A phenylalanine ring on one of the target's helices is the landmark of this binding site, with a glutamate beside it and a tryptophan, a proline and several charged residues nearby. The target is an Ohr subfamily peroxiredoxin, possibly just one domain of it, and the binder is a 71-residue minibinder.

Target sequence: MTVPLTRTLYRTTAHAAGGRTGSVRTDDGRLDVRLAPPRKKVPGTTNPEQLFAAGFAACFTSALAEVAAEFGADASAARVACEVQLGTTDTPAGYGLAVALTVSLPGWRAADLQPLLHRADAVCPYAQAVRGNVPLTLLAVDGPAADDHA

Starting binder: DEGLSPGEREEKERERRERRRRGLKEYLPDSQPIFSALLARAKRNGDSEESFRKIRERKERIIKKILRELQ

Modelled complex:
């Protein structure tokens, strides 16, 4: 089941071409990258899994900041790591992804941060896009002291 | 919008209310552990009574707003 948009807030288009050593570019040129298979380790290239992980981490960082602010907390210093695994599935020709988000926030214990992550998961567009299809784990870890220079 | 009959407009509005209601039913229980964490953290940090009061007041405002919308 899909959830339609009621109003478009932002629209962007990316174009890919060139096969094994191709490229991806957005219409406005803000993203302009070259692709290569990860095992070849070609300098200056990326791959679809890295692009997905980077987009997901950025999206989740924004969702967390918004949720925290709603509850009177400042999560602008949060550190979000998004791990993406590409692998096979239990289907004849299936491939799939798994995602793990690890988050810390200076001055916060993991146990206090975890409920904010749960709420951020509910509102993050990337998390919603993978809901029910891609394994997604959320792990808070203890943050460092909030102000080392005070 | 001009092409919708009164019955079609009413059904579309009902569908919007149902989607919003489902979202609020998830938000309300999700909010409780967040408020608990904020209070526990304030206690560990030795925060003032005003800090505790502000957290509790925000909790009351959010819960009241959600329950009103769920009616």
């Amino acid at each position: 089941m899909t959830v339609p948009l009621t109003r478009t807030l932002y629209r962007t288009t990316a174009h890919a071409a060139g096969g094994r050593t191709g490229s991806v570019r957005t219409d406005d040129g803000r993203l302009d990258v070259r692709l290569a298979p990860p095992r070849k380790k070609v300098p200056g290239t990326t791959n679809p899994e890295q692009l997905f992980a980077a987009g997901f981490a950025a999206c989740f960082t924004s969702a967390l900041a918004e949720v925290a602010a709603e509850f009177g907390a400042d999560a602008s210093a949060a550190r979000v790591a998004c791990e993406v695994q590409l692998g096979t599935t239990d289907t004849p020709a299936g491939y799939g992804l798994a995602v793990a988000l690890t988050v810390s926030l200076p001055g916060w214990r993991a146990a206090d941060l975890q409920p904010l992550l749960h709420r951020a998961d509910a509102v993050c567009p990337y998390a919603q896009a993978v809901r029910g299809n891609v394994p997604l784990t959320l792990l808070a870890v203890d943050g460092p002291a909030a102000d080392d220079h005070a | 919008d001009e092409g919708l009959s009164p019955g079609e407009r009413e059904e579309k509005e009902r569908e919007r209310r149902e989607r919003r209601r489902r979202g609020l039913k998830e938000y309300l229980p999700d909010s409780q552990p967040i408020f608990s964490a904020l209070l526990a953290r304030a206690k560990r940090n030795g925060d003032s009574e005003e800090s505790f009061r502000k957290i509790r007041e925000r909790k009351e405002r959010i819960i009241k707003k959600i329950l009103r919308e769920l009616q």

Every structure and binding effect described here is computed, not measured.

That phenylalanine is the target's F71. The binder's first helix lies across the site, touching it with residues from Y27 to R44, while the second contributes R58 and I62. Each round edits the best design so far and is compared with it.

## Round 1: I34D and R44Q

With I34D and R44Q together, predicted binding goes down sharply. In the binder's first helix, I34 packs against the target's F71, P115, L116 and R119, while R44 forms a salt bridge with the target's D112. The variant has no reliable pose. Burying a charge among greasy side chains and giving up a salt bridge could each be costly, and this round cannot separate them.

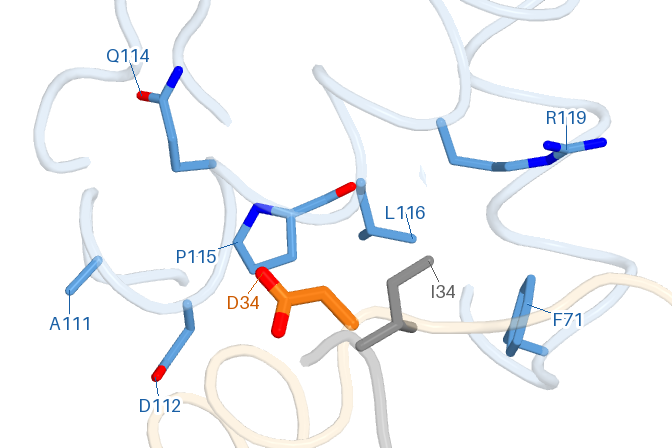
I34D laid onto the earlier pose near target F71, P115, L116 and R119, with the old side chain gray, the new one orange and target residues blue. Here and below, any dashes link polar atoms that lie close in one sampled model; a bond that most other predictions lack is treated as absent in the text.

## Round 2: R44W

In a word, the prediction for R44W is worse, and by a wide margin. The binder's R44 lies against the target's R109, a like charge, but also pairs with D112. Tryptophan removes the repulsion and the pairing alike, and no dependable complex emerges. The pairing probably matters more.

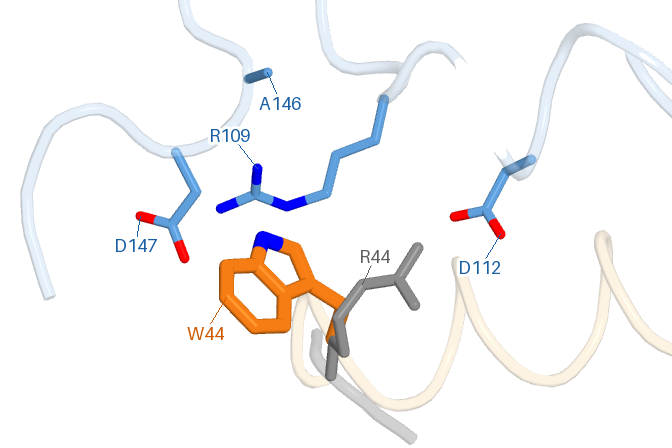
R44W with target R109 and D112.

## Round 3: I34F and F35I

Relative to the best design so far, I34F with F35I is predicted to make a much poorer binder. Both original side chains rest on the target's F71, and exchanging them leaves the docking uncertain. The pair is just as hydrophobic as before, so shape presumably counts at one or both positions.

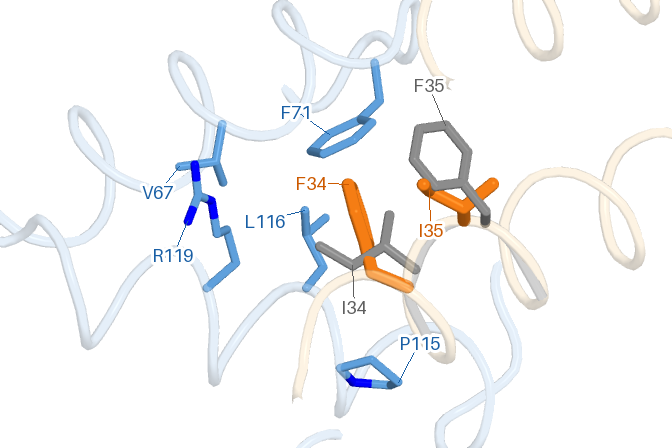
I34F and F35I with target V67, F71, P115, L116 and R119.

## Round 4: A37Y

It would seem that A37Y leaves predicted affinity far lower. The binder's A37, in the first helix, sits against the target's D112. With tyrosine there, the binder finds no convincing placement, perhaps because a space suited to a methyl group cannot take a ring.

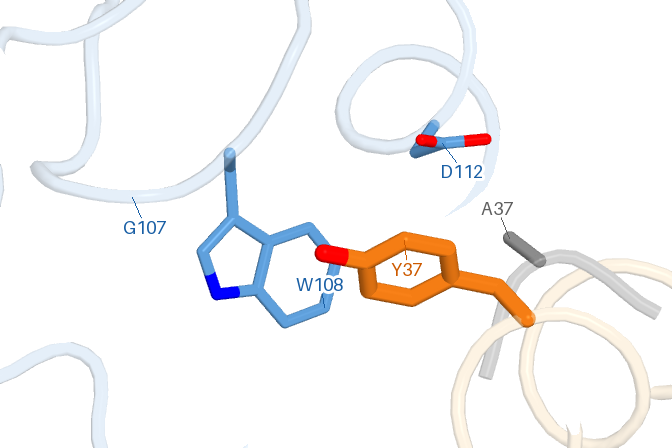
A37Y with target G107, W108 and D112.

## Round 5: R41F

For R41F, the predicted outcome is a large loss of affinity. The binder's R41 reaches a target loop, lying against W108 and hydrogen bonding to the backbone of G107. Phenylalanine could in principle pack on tryptophan, but it cannot donate that bond, and the modelled pose becomes unreliable.

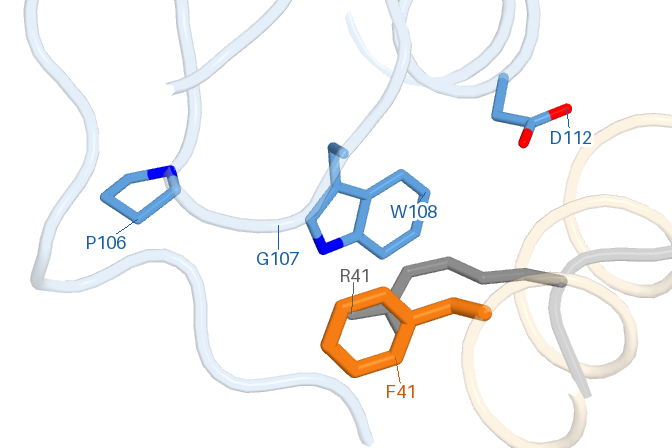
R41F with target G107, W108 and D112.

## Round 6: S31H

The S31H edit compromises predicted affinity. The binder's S31 is a small first-helix residue touching the target's F71. Histidine may crowd that ring, although the variant's pose is too uncertain to show a clash.

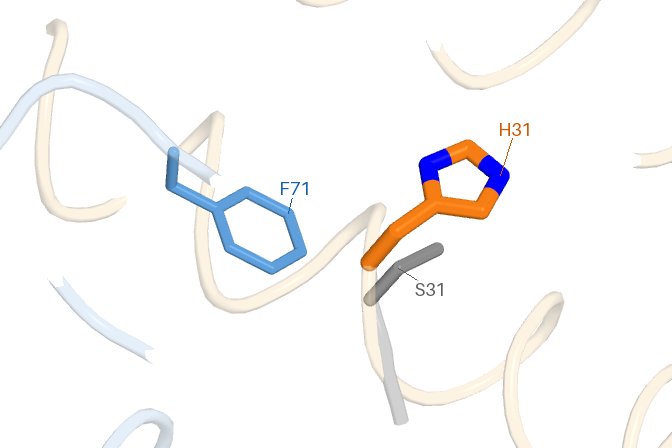
S31H with target F71.

## Round 7: D30G and I34T

When D30G and I34T are combined, computed binding drops steeply. The binder's D30 hydrogen bonds to the target's H118 and forms a salt bridge with R119. Glycine can do neither and tends to loosen helices, while threonine offers less hydrophobic surface than I34. No trustworthy pose results, and either edit could be responsible.

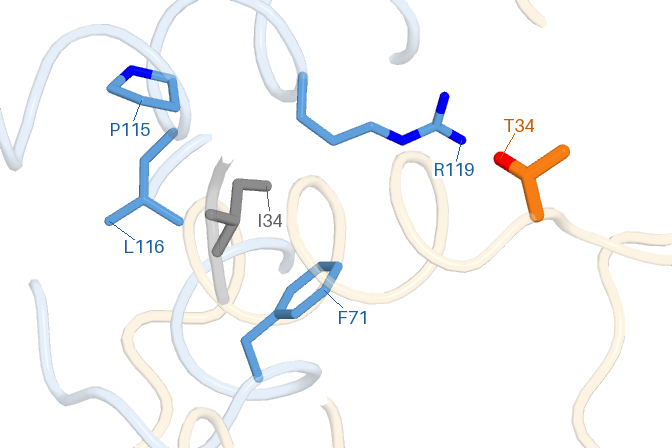
I34T laid onto the earlier pose, with target F71, P115, L116 and R119.

## Round 8: R44M

Summed up in a word, R44M is predicted to be worse. Methionine keeps much of arginine's length and flexibility, yet this variant also lacks a settled pose. Like tryptophan, it has no charge to offer the target's D112, which supports the idea that the salt bridge is valuable.

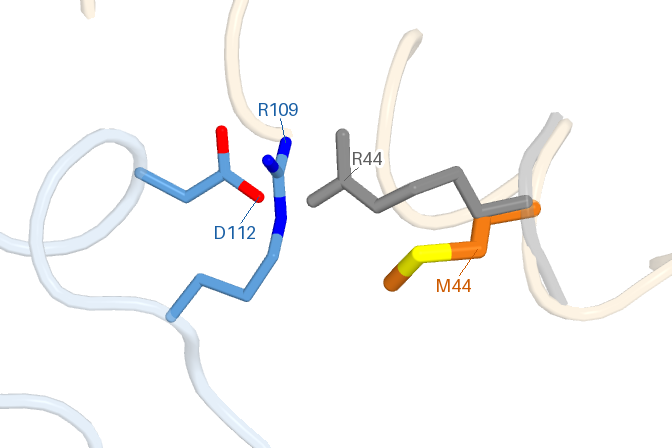
R44M with target R109 and D112.

## Round 9: R41Q

Compared with the best design so far, R41Q gives a far weaker binder in the prediction. Glutamine can donate hydrogen bonds, but it is shorter than arginine and neutral, and no reliable complex forms. Taken with R41F, this suggests that engaging the target's G107 and W108 calls for arginine's reach and flat, charged tip.

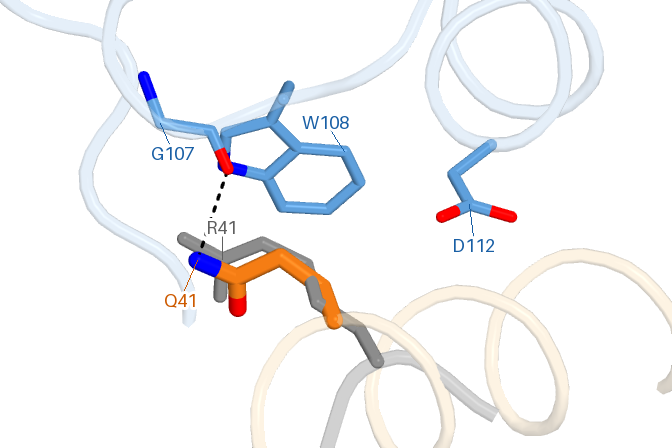
R41Q with target G107, W108 and D112.

## Round 10: E2P and K65R

Together, E2P and K65R appear to leave predicted affinity higher. Binder position 2, in a loop, makes no lasting target contact before or after. In the second helix, K65 makes none either, but R65 forms a salt bridge with the target's E70, a pairing suited to arginine's forked tip. That is a plausible source of the gain, though neither edit is tested alone. Both are carried forward.

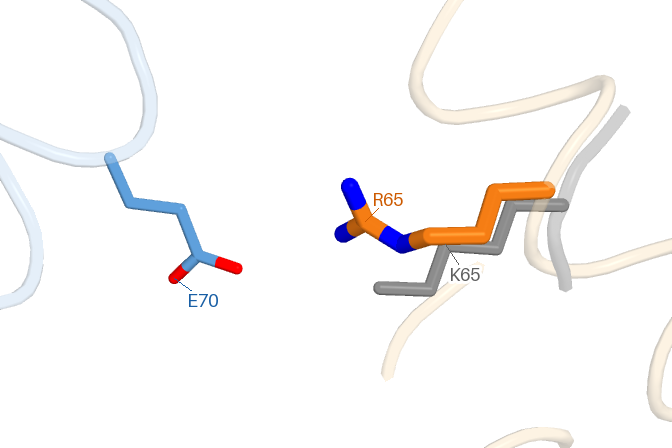
K65R with target E70.

## Round 11: E18A

The predicted outcome for E18A is essentially no change in affinity. This first-helix position has no persistent contact with the target as either glutamate or alanine, so there is little to gain or lose. The edit is not kept.

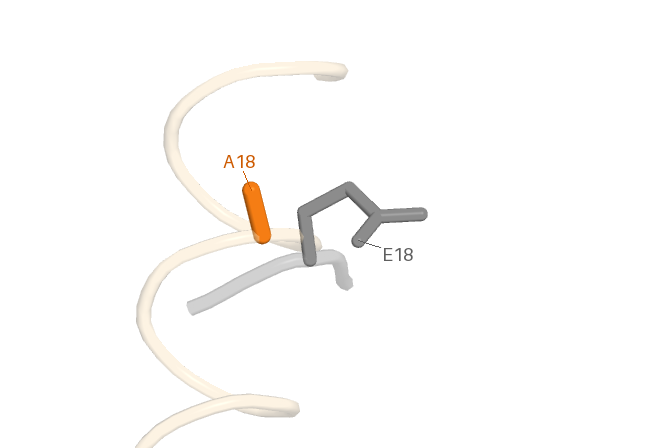
E18A, with no target residue close enough to draw.

## Round 12: Y27A and R58G

The Y27A and R58G edits severely compromise modelled affinity. The binder's Y27 hydrogen bonds to the target's E70 and lies against E70, F71 and R119. From the second helix, R58 bonds to the E70 backbone and touches F71 and G72. Removing both large side chains leaves no credible pose, and their separate shares of the loss are unknown.

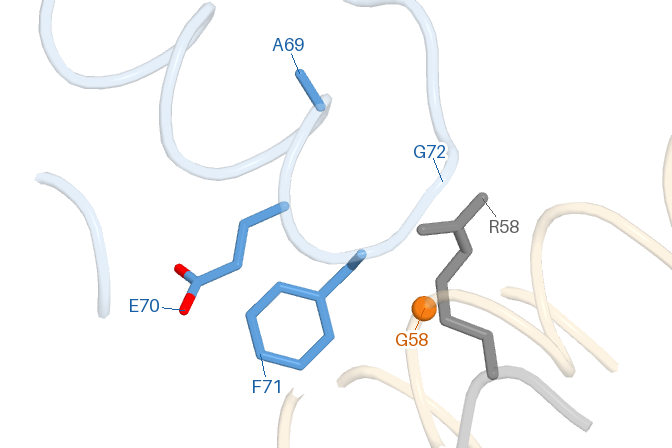
R58G with target A69, E70, F71 and G72.

## Round 13: E26L

With E26L, predicted binding falls a long way. The binder's E26, in the first helix, only grazes the target's R119, and leucine makes no steady contact. The binder's D30 also loses its hydrogen bond to the target's H118. An acid near R119 may help hold this stretch in place, but the contacts only partly explain so large a drop.

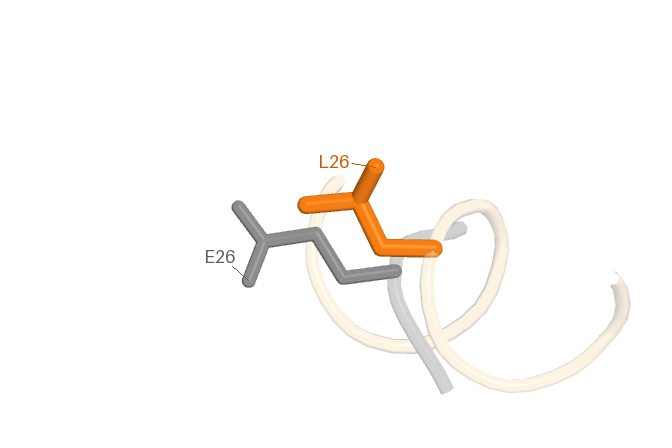
E26L, with no target residue close enough to draw.

## Round 14: A37H

The short verdict on A37H is a far worse prediction. Locally it looks attractive: where alanine only touches the target's D112, histidine packs against and hydrogen bonds to both W108 and D112. The binder's D30 also gains packing on R119. However, R41 loses its hold on the target's G107 and W108, and I34 loses R119. As suspected for tyrosine, added bulk seems to displace more valuable contacts.

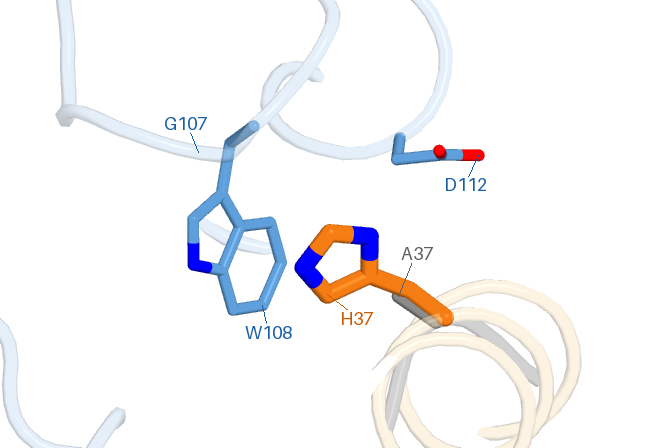
A37H with target G107, W108 and D112, with the old binder laid onto the new pose.

## Round 15: F35Y

Against the best design so far, F35Y is expected to bind much more weakly. The binder's F35 packs on the target's F71, and adding just a hydroxyl makes the pose doubtful. That polar group may lack room or a hydrogen bonding partner.

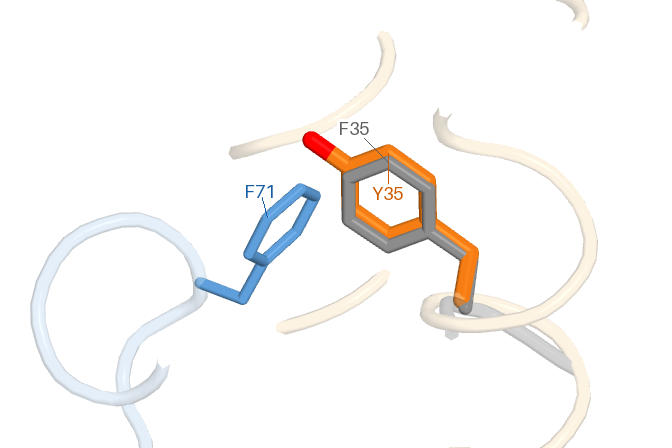
F35Y with target F71.

## Round 16: A37N and R44E

It seems that A37N with R44E leaves computed affinity far lower, with no dependable pose. Glutamate at binder position 44 might complement the target's R109, but it would repel D112, the partner of R44. Asparagine also enlarges position 37, right against D112. Both concerns fit earlier rounds, and neither is isolated here.

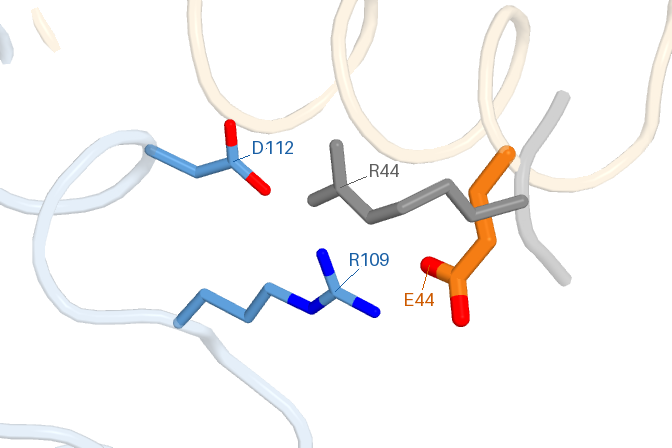
R44E laid onto the earlier pose, with target R109 and D112.

## Round 17: Q32V

For Q32V, the prediction is about the same affinity. Neither side chain at this first-helix position keeps contact with the target. The salt bridge from the binder's R65 to the target's E70 disappears at no evident cost, a reason for caution in crediting it with the gain in round 10. Q32 stays.

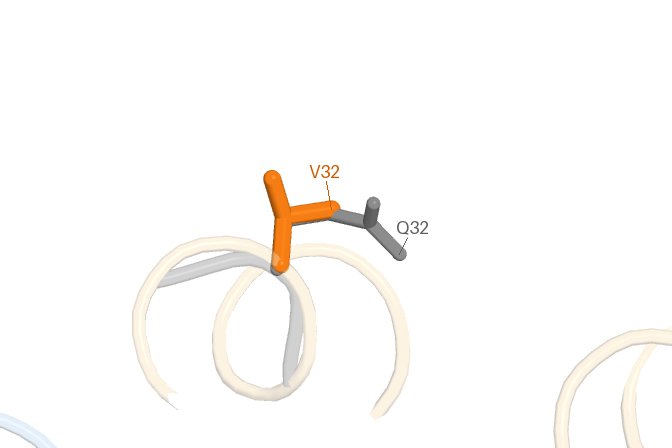
Q32V, with no target residue close enough to draw.

## Round 18: P33D

The P33D edit boosts predicted affinity and is carried forward. Aspartate rests on the target's P115 just as proline does, and the binder's D30 gains packing against R119. Proline within a helix lacks a backbone hydrogen bond donor, so replacing it may let the first helix sit better. The new charge forms no salt bridge with the target.

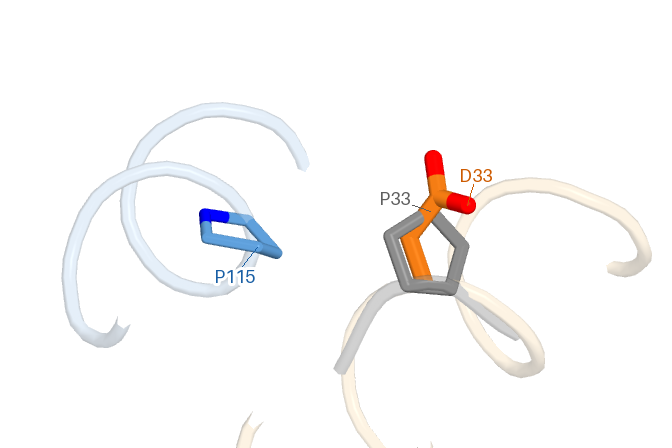
P33D with target P115.

## Round 19: P29A

With P29A, predicted binding goes up, and the edit is kept. Neither residue holds a contact with the target, and the binder actually loses packing between its R19 and the target's V3, and between its Y27 and the target's F71. Contacts therefore do not explain the gain. Alanine favors helices, so it may steady the stretch carrying D30 and I34.

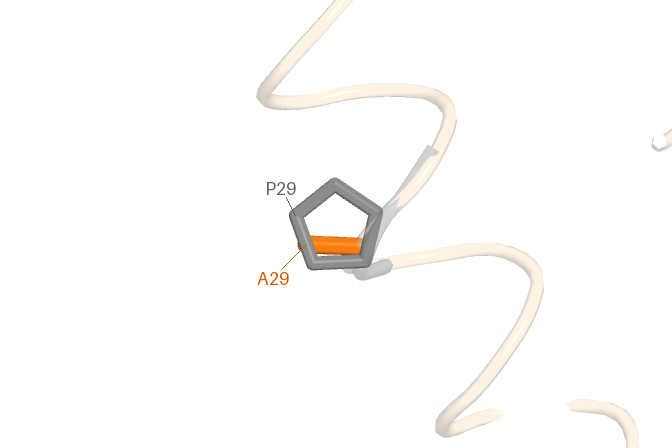
P29A, with no target residue close enough to draw.

## What the target wants

The best design overall carries E2P, P29A, P33D and K65R. It is predicted to bind far better than the starting design, and its interface is modelled with confidence.

Final binder: DPGLSPGEREEKERERRERRRRGLKEYLADSQDIFSALLARAKRNGDSEESFRKIRERKERIIKRILRELQ

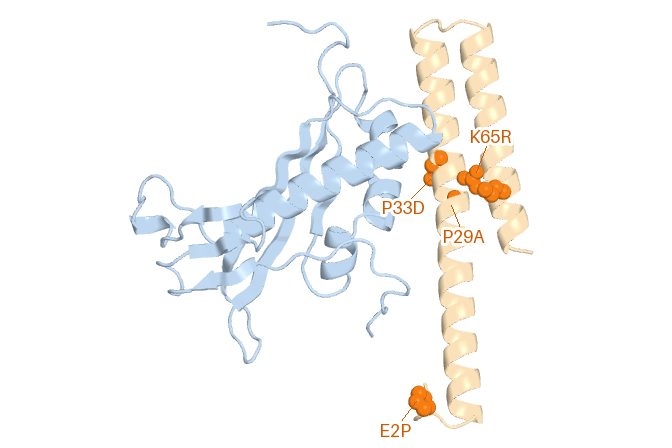
The whole final complex, with the target pale blue, the binder pale orange and side chains that differ from the start as orange spheres.

The predictions favor a close, largely hydrophobic fit around the target's F71, supplied by the binder's I34, F35, L38 and I62, with a small residue at 31. Position 37 likewise does best with alanine, facing the target's D112.

Around that core, they favor specific polar partners. The binder's R41 serves the target's G107 backbone and W108, and R44 pairs with D112 despite the nearby R109. The binder's D30 meets the target's H118 and R119, with glutamate preferred to leucine at 26. Y27, R58 and R65 gather around the target's E70, although their individual contributions, like that of D30, are not isolated.

The predictions argue against bulk at binder positions 31 and 37, a hydroxyl on F35, polar replacements or reshaping around I34, and giving up arginine at 41 or 44. They favor keeping those contacts intact while replacing the first helix's prolines, with alanine at 29 and aspartate at 33.